Engineer: The target is the guanine nucleotide exchange factor MSS4 homolog from Syrphini: MTESNVETEIAEINFENEISDGKNKNCVRCQFCNSLILSKKQGTYLQPNEVFNLPLIHAKNTVDPSEVETEPIKDFWTVGDVFQFENISVSKPVNNLKYLTCADCEKGPVGYQDLGTHKMCYVALSRVKYDK

The starting antibody Fv is: VH: DVQLQESGPSLVKPSQTLSLTCSVTGDSITNDSWSWIRKFPGNRLEYMGYVTQNNNTRYNPSLKSRISITRDTSKNQYYLDLNSVTTEDTATYYCANADLEYWGQGTLVTVSA VL: DIVLTQSPATLSVTPGNSVSLSCRASQSGSGILHWYQQKSHESPRLLIKYTDILESGIPSRFSGSGSGTDFTLSINSVETEDFGMYFCQQQTPSYTTFGGGTKLEIK

Modelled complex:
């Protein structure tokens, strides 16, 4: 219990080491199958004014969004649209959003796409891992 | 009102490079990803590839050694170059955004000696 | 790569009757499957997105269904303006694939 909180706090501190000139220093990968999601420098770091309540990890297409538990996320890689990813899949639209999942193992969400403006995609830094 | 219009030659000789231009109006090409699609005489559609907002490209593997998609943001245009064409490249060529929401009218290119 | 197989290749129908067009994927994909209509000398027009979501401006006689590898476009009470080619299309992270098409023609 206590050790997982410490590891979470240390991982949040280590996010600074993954950011170089506002972009992902290293390749971004799926936590579960290691599939490449973003090549180096393809994502732009953003901490939005308000946290985003992202659904907990689940298999794609298995839950009603109104009944799924969420967690607040504040650290994101922004990507201009889905075509800039190496491996990502999207959900059907839900409340003007689409959720992003790993295209290979279909686990996620790792982030979301905002349909309200310009198809911008947001990948949670805590929902992915990095090359080192 | 995003509009796309293809331009280029209607006839190309075998072994030459097919070069087409897509002119985009109604939005800046830096705001989307842009693609080329072709339709063969038998009505088969083939997605050829795209160029992203940040100027990265991805090509259909069957064309990878012959295809180049580039853009010129100052002219609001993007381009298709297909090298070493054969008669099997005779098709109607379409430009479209990568999501295939907006399409040009199409231009027939015939590859013939 | 995913291969999309559409059947039948040609479907003859009397206006007023209903039809279903099949699209089968060679393997289960990301689930992004769209349907397009193309009439002679026109560009493709999006009809159905994400398997079953009707595109704005498309008549409600069109509908989509399916999951996994099997997808269907249904046209309830075909009208004379519906004749033409129909394509399914699936997106992958690497590129987009089209089916071979179904020609809908007057019986």
């Amino acid at each position: 219990m206590t050790e997982s909180n410490v590891e979470t706090e240390i991982a949040e501190i280590n996010f600074e080491n993954e950011i170089s000139d506002g972009k992902n220093k290293n390749c971004v990968r799926c936590q579960f199958c290691n599939s490449l999601i973003l090549s180096k420098k393809q994502g732009t770091y953003l901490q939005p004014n308000e946290v985003f309540n992202l659904p907990l990890i689940h298999a794609k297409n298995t839950v009603d969004p109104s009944e799924v538990e969420t967690e607040p996320i504040k650290d994101f890689w922004t990507v201009g649209d889905v075509f800039q990813f190496e491996n990502i899949s999207v959900s059907k639209p839900v409340n003007n959003l689409k959720y992003l999942t790993c295209a290979d193992c279909e686990k996620g969400p790792v982030g979301y796409q905002d349909l309200g403006t310009h198809k911008m995609c947001y990948v949670a830094l805590s929902r992915v891992k990095y090359d080192k | 009102d995003v509009q796309l219009q293809e331009s280029g030659p209607s006839l190309v000789k075998p072994s030459q490079t097919l070069s087409l231009t897509c002119s985009v109006t109604g939005d800046s090409i830096t705001n989307d990803s842009w693609s080329w699609i072709r339709k063969f005489p038998g009505n088969r559609l083939e997605y050829m590839g795209y160029v992203t907002q940040n100027n990265n490209t991805r090509y259909n593997p069957s064309l990878k050694s012959r295809i180049s998609i580039t853009r010129d943001t100052s002219k609001n245009q993007y381009y298709l170059d297909l090298n070493s064409v054969t008669t099997e490249d005779t098709a109607t060529y379409y430009c479209a955004n990568a999501d295939l929401e907006y399409w040009g009218q199409g231009t027939l290119v015939t590859v013939s000696a | 790569d995913i291969v999309l197989t559409q059947s039948p290749a040609t479907l003859s129908v009397t206006p007023g009757n209903s039809v279903s067009l099949s699209c089968r994927a060679s393997q289960s994909g990301s689930g992004i499957l769209h349907w397009y209509q193309q009439k002679s000398h026109e560009s493709p027009r999006l009809l159905i997105k994400y398997t079953d979501i009707l595109e704005s401006g498309i008549p409600s006689r069109f509908s989509g269904s399916g999951s996994g590898t099997d997808f269907t476009l249904s046209i309830n009470s075909v009208e004379t303006e519906d004749f033409g080619m129909y394509f399914c299309q699936q997106q992958t992270p690497s590129y987009t694939t089209f089916g071979g098409g179904t020609k809908l023609e007057i019986k």

Analyst: Every structure and binding effect here, however believable, is computed rather than measured.

Engineer: With each chain numbered sequentially, the first candidate is VH N54D/A98T. N54 hydrogen-bonds to target Q42 and rests against Q84, while VH A98 contacts target F83. What happens?

Analyst: The pair is predicted to impair binding severely. No reliable pose emerges, so the new contacts are unknown. Added charge beside the glutamines or crowding at F83 could be responsible.

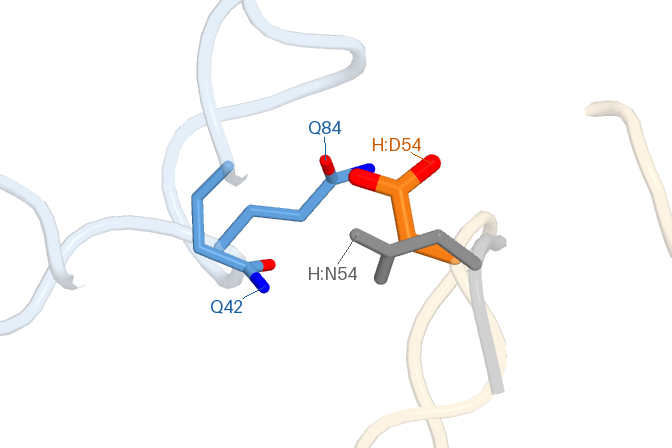
VH N54D is overlaid on the template's pose near target Q42 and Q84, with the old side chain gray, the new one orange and target residues blue. Only one of the repeated predictions is pictured each time, with dashes for its possible hydrogen bonds; some don't hold up in repeat predictions, and the text doesn't count them.

Engineer: What about VH S33Y with VL S30W? S33 hydrogen-bonds to target D81 and touches F83; VL S30 grazes target S89.

Analyst: This candidate is far less likely to bind, by the model, and its placement is uncertain. Both serines become bulky aromatics, and either may lack room.

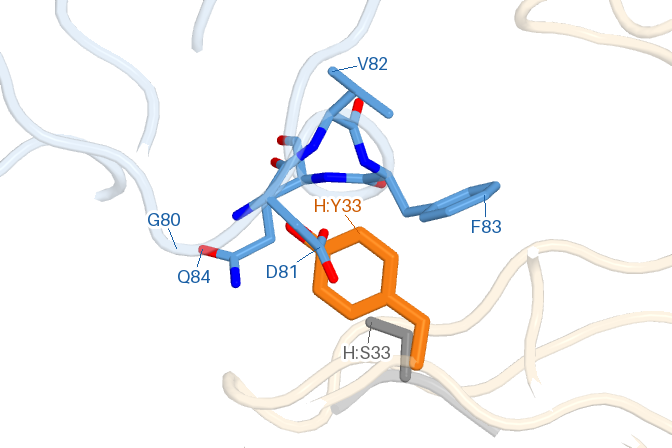
VH S33Y is overlaid on the template's pose beside target G80 through Q84.

Engineer: And VH Y50W with VL S30A? Y50 lies against target F83 and hydrogen-bonds to its backbone, while VL S30 has that faint contact with target S89.

Analyst: It is far inferior by the score, with no dependable pose. Tryptophan lacks tyrosine's hydroxyl and may fit F83 poorly, though the alanine could also contribute.

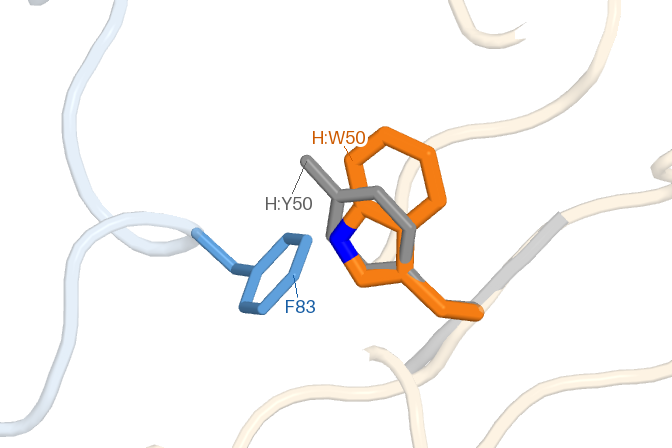
VH Y50W is overlaid on the template's pose at target F83.

Engineer: VH R58 forms a salt bridge with target E86 and a hydrogen bond to the F85 backbone. What does R58K do?

Analyst: It is predicted to weaken binding. Lysine keeps the salt bridge but loses the backbone bond, suggesting that charge alone does not replace arginine's branched hydrogen-bonding group in this template.

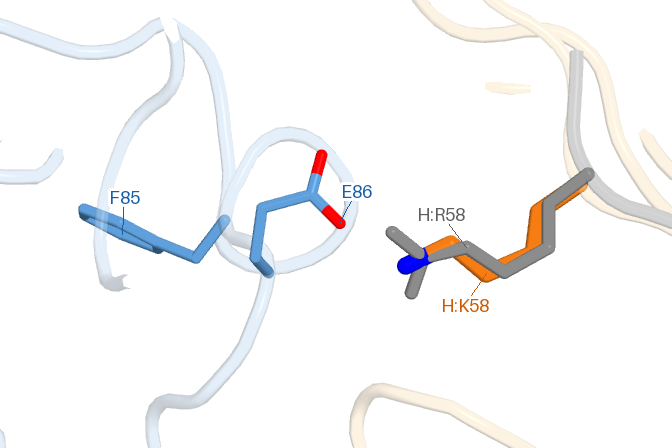
VH R58K is shown with target F85 and E86.

Engineer: VH N56Y/R58Y replaces that same arginine along with N56, which hydrogen-bonds to target Q42. How does it fare?

Analyst: It is much less likely to bind, by the model. The pose is too uncertain to read, but two rings may be hard to accommodate among these polar loop contacts.

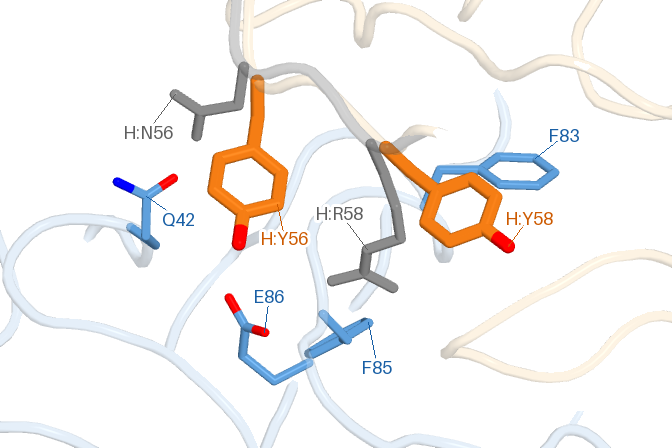
VH N56Y/R58Y is overlaid on the template's pose near target Q42, F83, F85 and E86.

Engineer: VL G29 only brushes target E106. What comes of G29F?

Analyst: It is predicted to improve binding and becomes the template. Phenylalanine also only brushes E106, but neighboring VL S30 now settles against that residue. The benefit may be indirect, with the loss of a flexible glycine helping to shape CDR-L1.

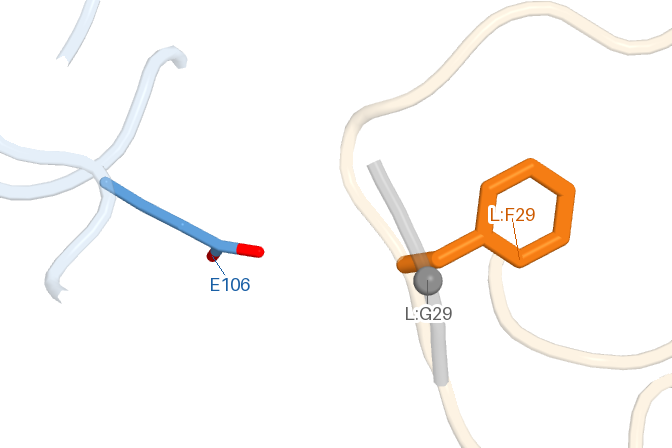
VL G29F is shown with target E106.

Engineer: Next is VL Y50F/S94R. This Y50 contacts target K92, P93 and K98, with a hydrogen bond to K98; VL S94 skims target F85.

Analyst: The pair is predicted to strengthen binding, and both substitutions carry forward. F50 gives up the hydrogen bond, keeps the packing and adds target V90. VL R94 lightly touches target E86, N87 and D104. A less polar ring may suit the valine, proline and lysine carbon chains, and arginine may suit the nearby acids, but their effects cannot be separated.

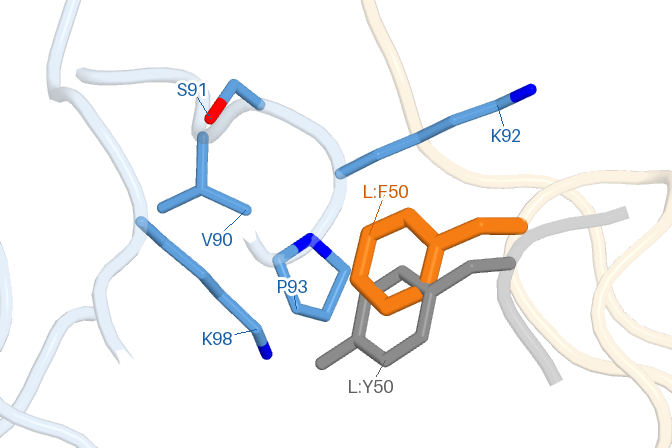
VL Y50F is shown with target V90, S91, K92, P93 and K98.

Engineer: How about VH Q53G with VL G31D? Q53 touches target G80 and hydrogen-bonds to Q84; VL G31 has no consistent contact.

Analyst: This candidate is superior by the score and is the new template. G53 scarcely reaches Q84 and VL D31 still has no stable partner, but VH S33 gains a backbone hydrogen bond with target D81. Glycine may let the neighboring loop settle closer, although the aspartate could matter too.

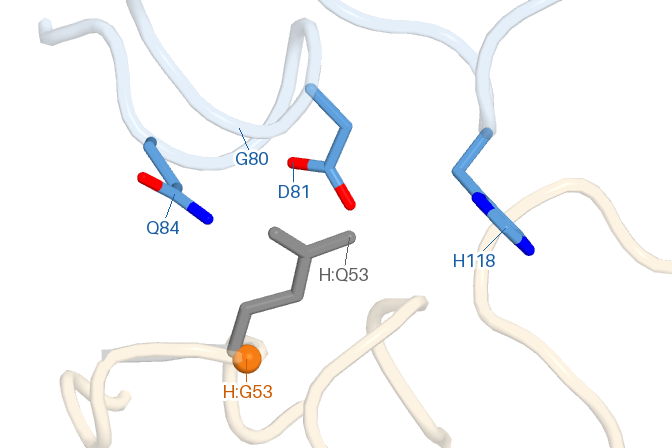
VH Q53G is shown with target G80, D81, Q84 and H118.

Engineer: Now take VH D99Y with VL F50Y. D99 contacts target F83 and forms a salt bridge with K119; VL F50 covers target V90 through P93, plus K98.

Analyst: Together they are predicted to impair binding. Y99 contacts target D81, V82, F83 and K119 and bonds to the V82 backbone, but the salt bridge is gone. VL Y50 regains its bond to target K98 while packing only against V90 and K98. VH N31 also loses target H118, and VL I53 loses target K92. The losses apparently outweigh the gains, and either substitution may be the cause.

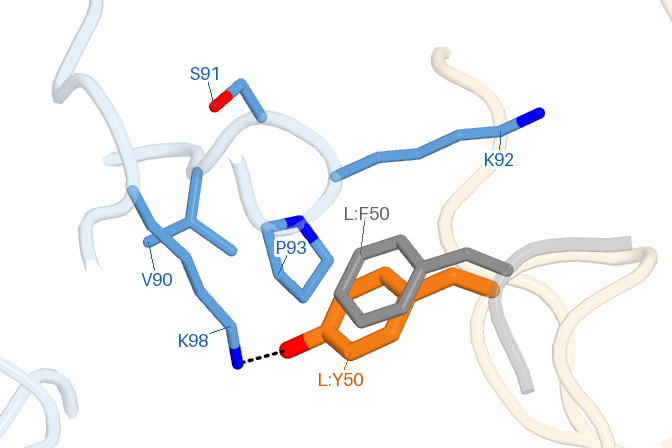
VL F50Y is shown with target V90 through P93 and K98.

Engineer: VH D32 sits near the like-charged target D81, yet forms a salt bridge with K119. What does D32S give?

Analyst: Predicted binding is about the same, so the template stays. Serine just grazes D81, and VH D27 gains a hydrogen bond to target H118. Removing a repulsion and an attraction together may roughly cancel out.

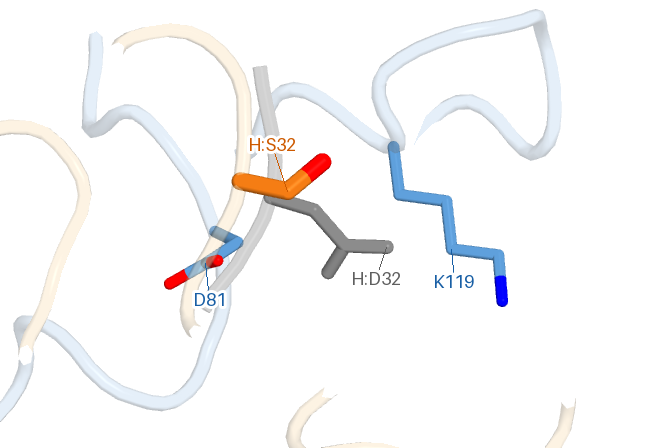
VH D32S is shown with target D81 and K119.

Engineer: And VH D32Q/N56I, changing that aspartate and the asparagine bonded to target Q42?

Analyst: It is about level by the score and is not kept. Glutamine rests against target K119, while isoleucine only skims Q42. The hydrogen bond from VH N56 seems dispensable, at least in this pairing.

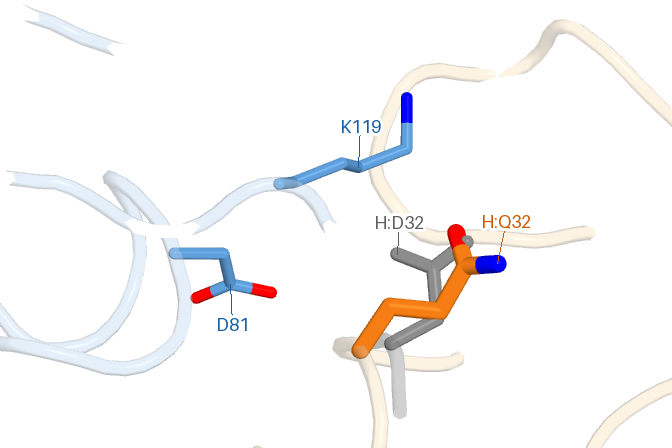
VH D32Q is shown with target D81 and K119.

Engineer: What about VH T52V with VL D52E? The threonine lies against target F83 and Q84, and the aspartate forms a salt bridge with target K92.

Analyst: The pair is predicted to weaken binding greatly. Both new residues keep those contacts, and VL S30 gains a backbone hydrogen bond with target E106. However, VH N54 loses its hydrogen bond and packing with target Q84. The threonine hydroxyl may help organize CDR-H2, but the contacts do not fully explain so large a drop or clear the glutamate.

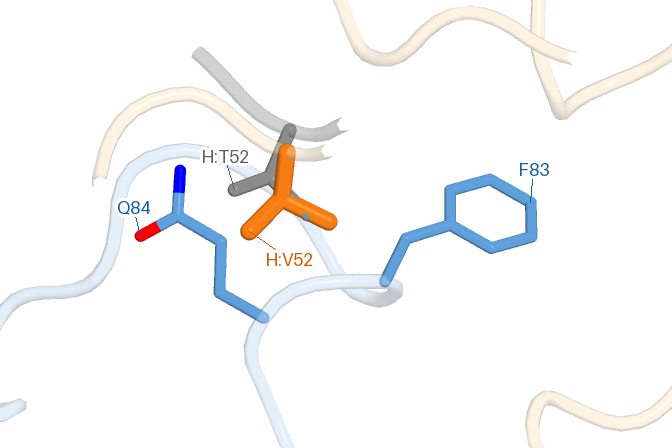
VH T52V is shown with target F83 and Q84.

Engineer: VH S33 now has both side-chain and backbone hydrogen bonds with target D81, and touches F83. How does S33G fare?

Analyst: By the model, it is far less likely to bind. Glycine retains only a faint touch on D81, losing both bonds and the F83 contact. Serine appears to supply a hydroxyl in a tight space, which would also fit the earlier tyrosine result.

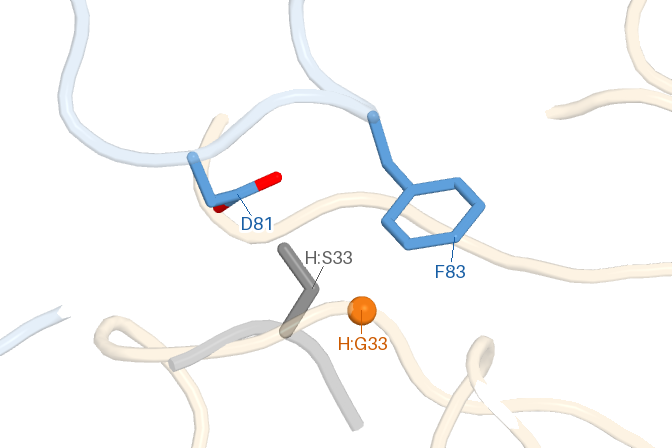
VH S33G is shown with target D81 and F83.

Engineer: Consider VH D32Q/R58H. D32 lies by target D81 and K119, and VH R58 at this stage has only its salt bridge to target E86.

Analyst: Predicted binding hardly changes, and the template stands. Glutamine leans on K119, while histidine makes no lasting contact. VL S30 gains a hydrogen bond to target S89, and VH T52 loses target F83. The E86 salt bridge looks expendable here, consistent with the earlier lysine's cost coming from the lost backbone bond.

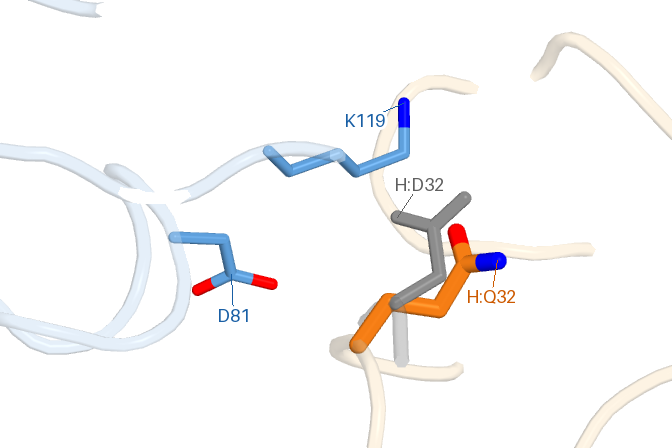
VH D32Q is shown beside target D81 and K119.

Engineer: And VH N31P/D32G? N31 rests on target H118, and VH D32 has the same charged neighbors.

Analyst: The candidate is roughly equal by the score and is not adopted. Proline brushes target G80, D81 and Q84, and glycine brushes D81. VH N54 loses its hydrogen bond to target Q84, so that bond alone probably does not explain the drop with VH T52V and VL D52E.

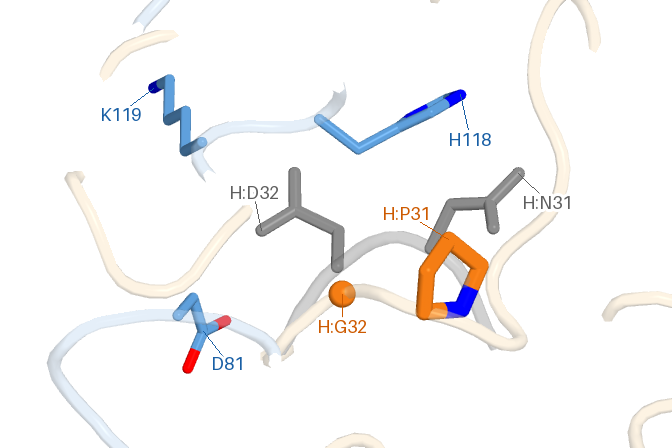
VH N31P/D32G is shown with target D81, H118 and K119.

Engineer: Which design is best overall?

Analyst: The template carrying VH Q53G and VL G29F/G31D/Y50F/S94R. It has a confidently modelled interface and is far superior to the start by the score: VH: DVQLQESGPSLVKPSQTLSLTCSVTGDSITNDSWSWIRKFPGNRLEYMGYVTGNNNTRYNPSLKSRISITRDTSKNQYYLDLNSVTTEDTATYYCANADLEYWGQGTLVTVSA VL: DIVLTQSPATLSVTPGNSVSLSCRASQSFSDILHWYQQKSHESPRLLIKFTDILESGIPSRFSGSGSGTDFTLSINSVETEDFGMYFCQQQTPRYTTFGGGTKLEIK

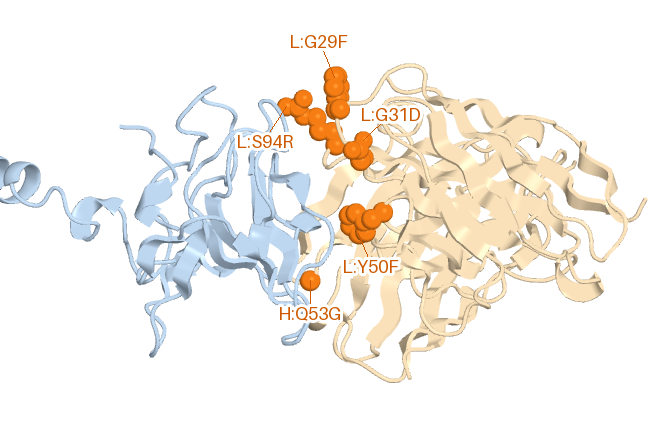
The final complex shows the target in pale blue, the binder in pale orange and side chains that differ from the start as orange spheres.

Engineer: What does this target want from a binder?

Analyst: The predictions favor a close fit around target F83, built from VH S33, Y50, T52, A98 and D99. The clearest need is a small hydroxyl side chain at VH 33, bonding to target D81. Acidic VH D99 and E101 pair with target K119, and the VH N54 amide meets target Q42 and Q84.

In VL, the favored design has phenylalanine at 29, a nonpolar ring at 50 over target V90 through P93, aspartate at 52 for target K92, and arginine at 94, which ends up bridging to target D104. Of these, only G29F is tested alone.

VH 31 and 32 appear tolerant, and the VH 56 and 58 contacts seem negotiable in some pairings. The predictions argue against glycine at VH 33 and lysine at VH 58. From paired substitutions, they also caution against added bulk around target F83, tyrosines at both VH 56 and 58, and assuming that conservative swaps at position 52 of the two chains are harmless.